Designing a minibinder against a LysR substrate-binding domain

The target is a LysR substrate-binding domain-containing protein from Pseudomonadota.

Target sequence: GDCLAAWPERLVWVQGRHAVPPEAGSGEPIPLALFPQGCLYRQRAIRALDQAQRRWRVAFGSHSLTGIQAAVASGLGLTVLPSTALLPEHEVCDALPALPPTELALVSNGQALNDTQTALVDFLRQVLAE

Starting minibinder: MTEEEEERLFYEMVEDSDGIVIVPRDGSDPATREALRERVRKKLRRAAERSPRAARFYAVLLERFPDQRPVLVR

In silico complex, binder last:
């Protein structure tokens, strides 16, 4: 399909606001709260830690964003999320390796847009850009 | 435009939304898509809280898709 709009999304490491950040050189595996295998955020988390030779373990698994967010808020583990998905109970963890960005796109089925579809696209760009 | 004319536009926008989707560029897996659906739903709900225009659109969307599965994310 045709790409009508695209914007970058910054990915961040997320921990609970009261959690102790992972200590470099501690040797303890970093506890992770992760989506199922195949998920982009899971893949980015694991790849970043593997490339930095940091040990990790899955402390919590869930297929829902709300479930992952709750586990992180309670201090069960860290995760990777878009920066816009954090809750007030979360904070960014700067102690872990850099994450490459991702991108969202608004796409069509390749047909020319009518005036109504153009209005929809303009509305969605405005709402989603926040 | 009147509120009635704008509401009619919103019904048309939702009816014609089938060919327009939001996708993650880097992930096509079900879990990434479900996380995106939840995020889009939350963004739309927050927009509706801040703007009467967005609230009217969201109401039309829920009327068409009452289980809150927005057709806009595949």

All structures and outcomes here are model predictions, and experiments might show different effects on binding.

Each variant is compared with the template, the best design so far. The first has proline in place of Glu15, a residue in the binder's first helix with no steady target contact. It is predicted to be deleterious. Proline makes no steady contact either, and binder Met13 loses the target's Phe123, perhaps because proline disturbs the helix.

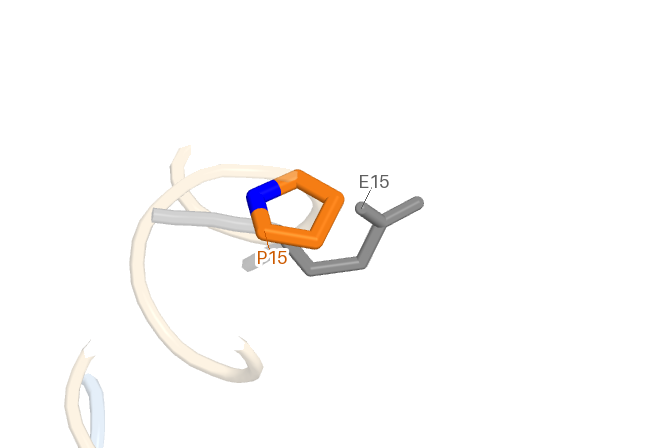
Proline in place of Glu15, with no target residue near enough to draw; close-ups show old side chains in gray, new ones in orange and target residues in blue. These views use one predicted model apiece and draw its polar contacts as dashes; some don't hold up in repeat predictions, and the text doesn't count them.

Next comes glutamate in place of Asp26, a binder loop residue that forms a salt bridge with the target's Arg44, rests against Leu40 and Thr102, and hydrogen-bonds to Thr102 and the Glu103 backbone. The prediction is neutral. Glutamate keeps only Leu40 and the salt bridge, suggesting that the charge matters more than the hydrogen bonds.

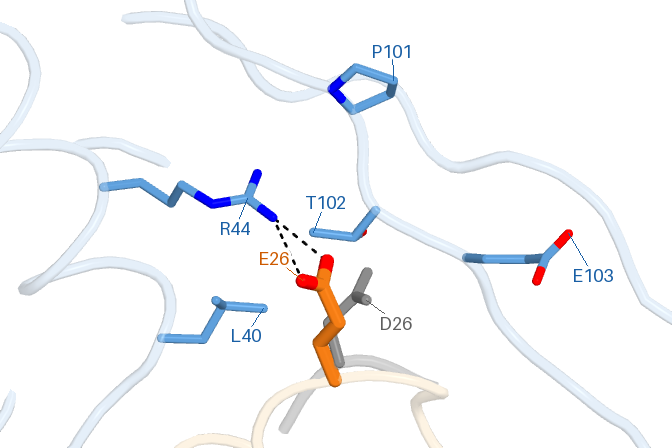
Glutamate in place of Asp26, beside the target's Leu40, Arg44, Thr102 and Glu103.

Another variant has isoleucine in place of Val21 and valine in place of Arg39. Val21, on the binder's strand, pairs with the target's Val107. Arg39, in the second helix, makes a salt bridge to the target's Glu9, hydrogen-bonds to Thr84 and touches Leu65 and Pro82. The modelled interface improves, and this becomes the template. Ile21 keeps the same contacts, Val39 lies against Pro82 and Thr84, and binder Glu34 reaches the target's Leu65. A compact side chain may seat the helix better, though neither replacement is tested alone.

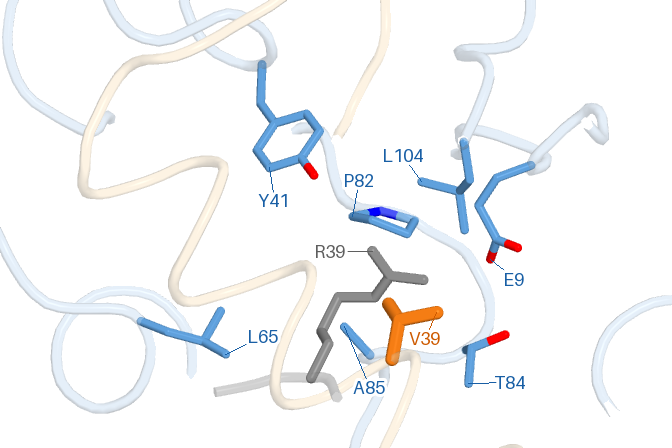
Valine in place of Arg39, near the target's Glu9, Leu65, Pro82 and Thr84.

Leucine in place of Ala31 enlarges a second-helix residue that touches the target's Phe35 and Cys39. It is predicted to be tolerated, and the template stays. Leucine keeps Phe35 and trades Cys39 for Pro36 and His63, while binder Glu34 loses a hydrogen bond, so gains and losses may cancel.

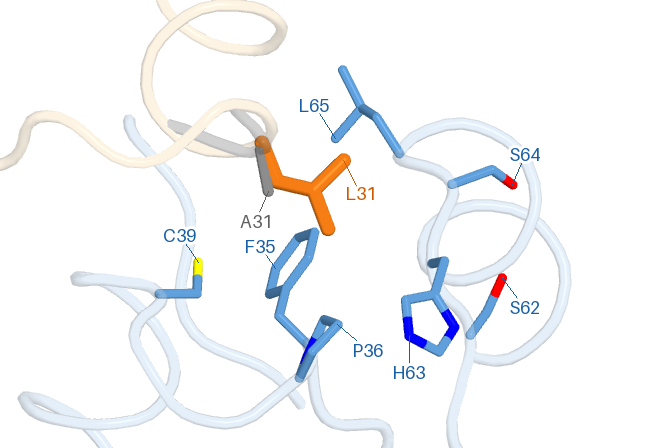
Leucine in place of Ala31, near the target's Phe35, Pro36, Cys39 and His63.

Histidine in place of Ile22 comes with glutamine in place of Ala47. The strand residue Ile22 sits against the target's Leu106 and Leu128, and Ala47, in the second helix, against Val127. The variant falls far behind in the prediction. Gln47 keeps Val127 and adds a hydrogen bond to the target's Glu130, but His22 loses both leucines and only grazes Ala105. A polar ring on this hydrophobic patch is the likelier cause.

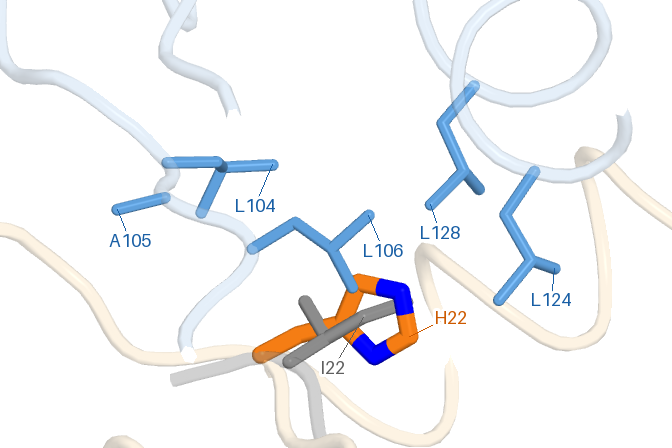
Histidine in place of Ile22, near the target's Ala105, Leu106 and Leu128.

The next variant has valine in place of Thr32, glutamine in place of Arg50 and alanine in place of Leu72. On the target, Thr32 hydrogen-bonds to the Leu40 backbone and touches Leu40 and Tyr41, Arg50 forms a salt bridge with Glu130, and Leu72 contacts Leu124. Together they underperform in silico. Of these contacts only Tyr41 remains. Valine lacks threonine's hydroxyl, but any of the losses could be responsible.

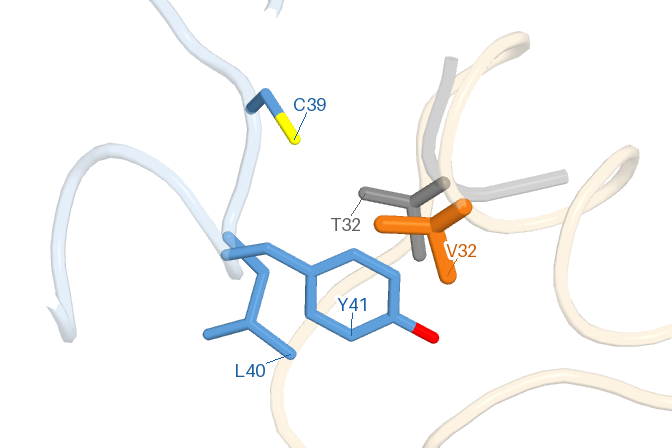
Valine in place of Thr32, beside the target's Cys39, Leu40 and Tyr41.

Isoleucine in place of Arg25 alters a binder loop residue that touches the target's Glu103 and Ala105, holding Glu103 through both backbone pairing and a salt bridge. The modelled interface deteriorates. Isoleucine keeps the pairing and adds Leu104, but the salt bridge goes, along with some first-helix contacts. Extra hydrophobic contact apparently cannot substitute for the charge.

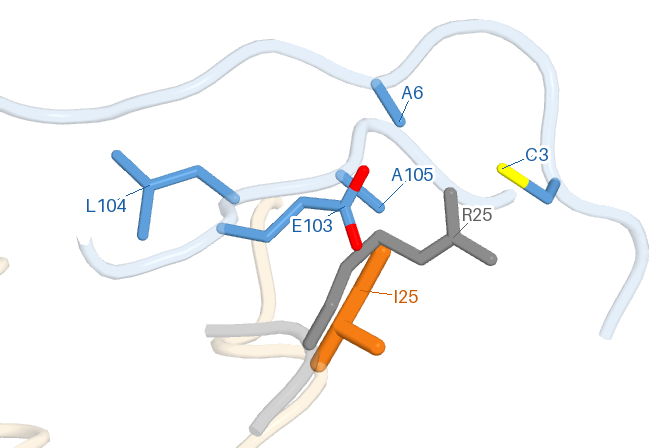
Isoleucine in place of Arg25, near the target's Glu103, Leu104 and Ala105.

Lysine in place of Arg50 shortens the second-helix partner of the target's Glu130. This is predicted to be neutral. Lysine makes no steady contact, so that salt bridge seems dispensable.

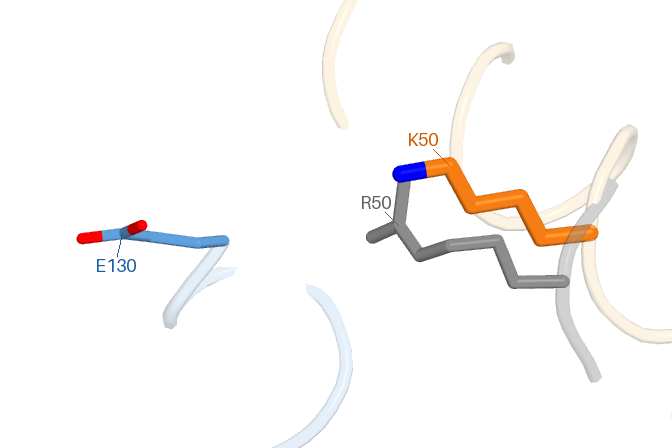
Lysine in place of Arg50, with the target's Glu130.

Tryptophan in place of Ile22, valine in place of Asp29 and tryptophan in place of Phe57 come together. On the target, Ile22 meets Leu106 and Leu128, the loop residue Asp29 touches Gly38 and Cys39 and hydrogen-bonds to the Leu40 backbone, and Phe57, in the third helix, covers Leu120 and Phe123. The combination is predicted to be severely damaging. The binder cannot be placed reliably, so its contacts are unknown. Crowding at position 22 is plausible but unproven.

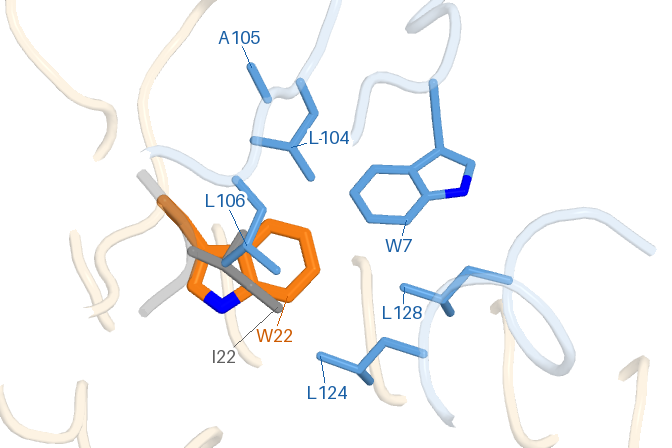
Tryptophan in place of Ile22, near the target's Leu106, Leu124 and Leu128.

Another variant carries glutamate in place of Leu9, isoleucine in place of Asp29 and lysine in place of Arg50. The old residues contact the target's Ala119, its Gly38 to Leu40 stretch and its Glu130, respectively. It comes out behind in the prediction. Glu9 and Lys50 merely brush their partners, and Ile29 has no steady contact. Since Lys50 alone is neutral, suspicion falls on the other two, especially the lost hydrogen bond at 29.

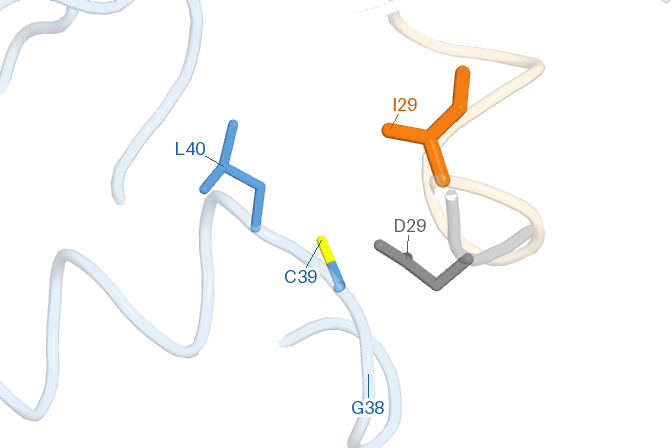
Isoleucine in place of Asp29, beside the target's Gly38, Cys39 and Leu40.

Leucine in place of Ala54 enlarges a third-helix residue that hardly reaches the target's Phe123. The prediction is essentially unchanged. Leucine does settle against Phe123, but more contact here appears to add little.

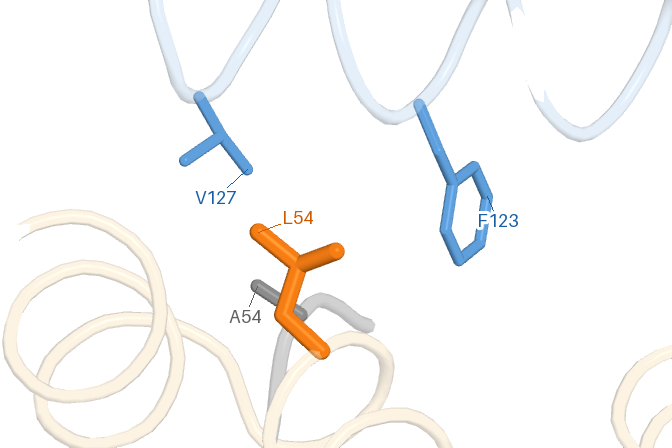
Leucine in place of Ala54, near the target's Phe123 and Val127.

Valine in place of Ile21 restores the original partner of the target's Val107. With it come asparagine in place of Pro24, a strand residue that skims the target's Glu103 and Leu104, and methionine in place of Leu61, which has no steady contact. This variant outperforms in silico and becomes the template. Asn24 hydrogen-bonds to the target's Glu9 and Thr102 and lies against Leu104, while contacts at 21 and 61 are unchanged. Asparagine's polar amide is the likeliest contributor, though it is not isolated.

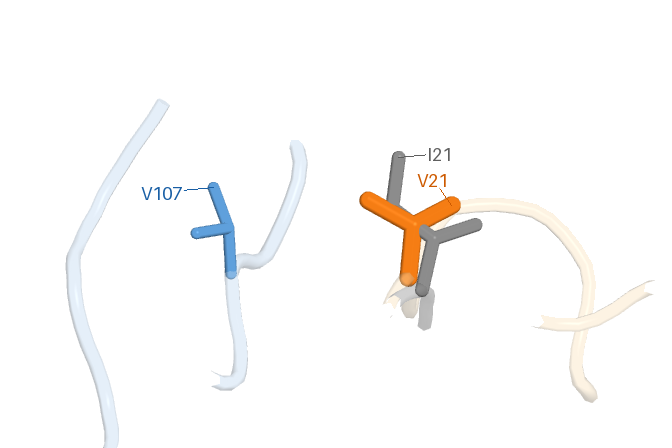
Valine in place of Ile21, beside the target's Val107.

Next are aspartate in place of Glu12, threonine in place of Ile20 and arginine in place of Lys43. On the target, Glu12 grazes Thr116, the strand residue Ile20 nestles among Leu106, Leu113, Gln117 and Val121, and Lys43 touches Leu128 and hydrogen-bonds to its backbone. The set is predicted to be deleterious. Asp12 changes little and Arg43 keeps Leu128 while adding Thr84, but Thr20 makes only glancing contacts. It is probably too small and polar for this largely hydrophobic pocket.

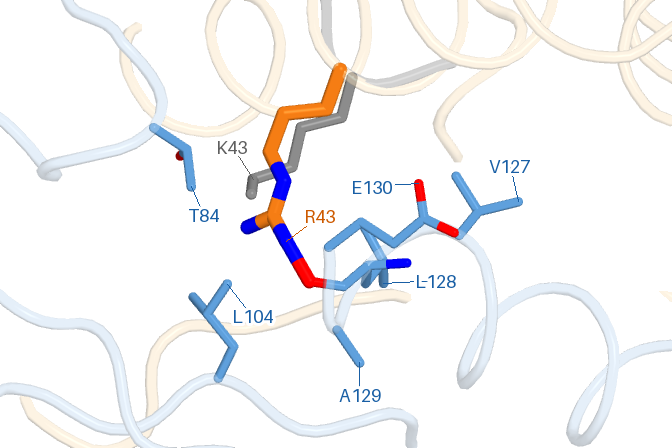
Arginine in place of Lys43 near the target's Thr84 and Leu128, with the old binder laid onto the new pose.

Isoleucine in place of Phe57 removes the binder's ring from the target's Leu120 and Phe123. The variant comes out level in the prediction. Isoleucine keeps Phe123, which binder Leu44 now also reaches, so an aromatic ring seems unnecessary.

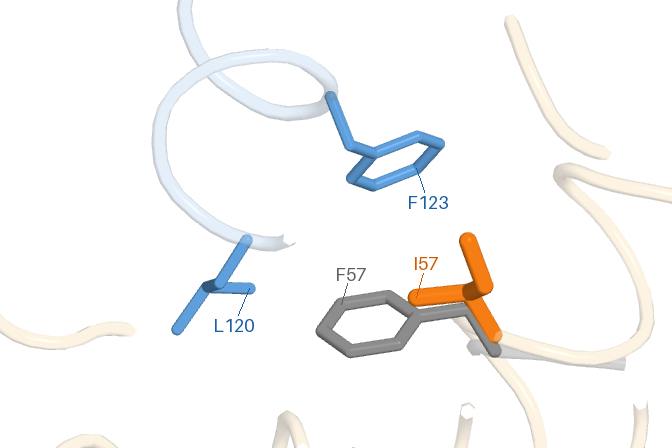
Isoleucine in place of Phe57, near the target's Leu120 and Phe123.

Lysine in place of Leu9 puts a charge on the first helix, where leucine now only brushes the target's Thr116. It is predicted to be neutral. Lysine finds no steady partner, consistent with a peripheral position.

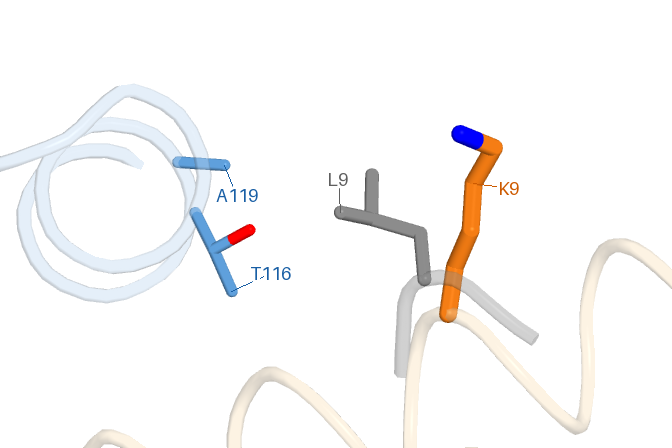
Lysine in place of Leu9, near the target's Thr116 and Ala119.

Arginine in place of Val23 changes a strand residue that meets the target's Ala105 through both backbone pairing and packing. It is predicted to be advantageous and is kept. Arginine retains only the pairing, while binder Phe10 and Met13 gain the target's Leu124 and other first-helix contacts disappear. These contacts do not clearly explain the gain.

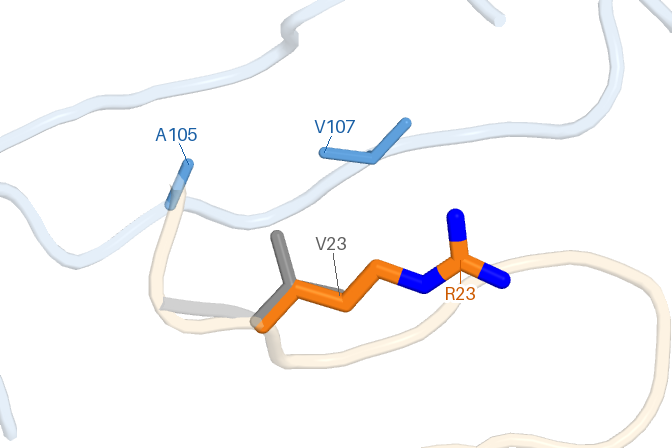
Arginine in place of Val23, near the target's Ala105 and Val107.

This variant is the best overall and comes out far ahead of the start in the prediction. It carries Arg23, Asn24, Val39 and Met61.

Final minibinder: MTEEEEERLFYEMVEDSDGIVIRNRDGSDPATREALREVVRKKLRRAAERSPRAARFYAVMLERFPDQRPVLVR

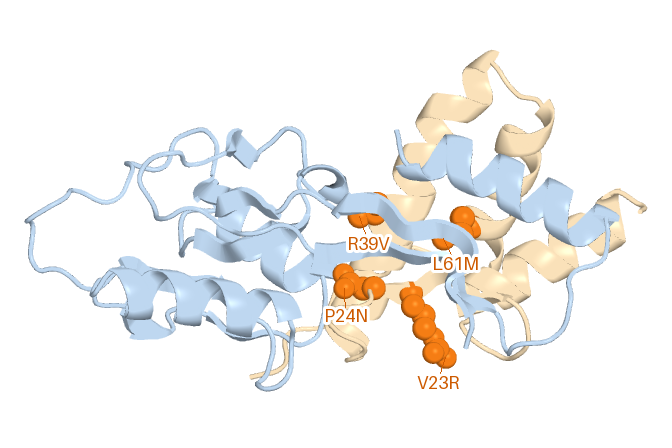
The final complex, with the target pale blue, the binder pale orange and side chains that differ from the start as orange spheres.

The predictions favor a binder whose residues 19 to 25 pair, backbone to backbone, with the target's Glu103 to Asn109. Binder positions 20 and 22 appear to suit medium aliphatic side chains, facing the target's Leu113, Val121 and Leu106. Arginine is favored at 23, and the best design has asparagine at 24 for the target's Thr102. The following binder loop does best with a positive charge at 25 for the target's Glu103 and a negative one at 26 for Arg44. Along the binder's helices, the predictions support valine at 39 against the target's Pro82 and Thr84, and a hydrophobic residue at 57 against Phe123.

Proline at binder position 15 and isoleucine at 25 are disfavored on their own. Combined replacements also argue, less firmly, against threonine at 20, large rings at 22, and giving up the hydrogen bonds from 29 and 32 to the target's Leu40 backbone. Extra bulk at 31 or 54 brings no predicted benefit.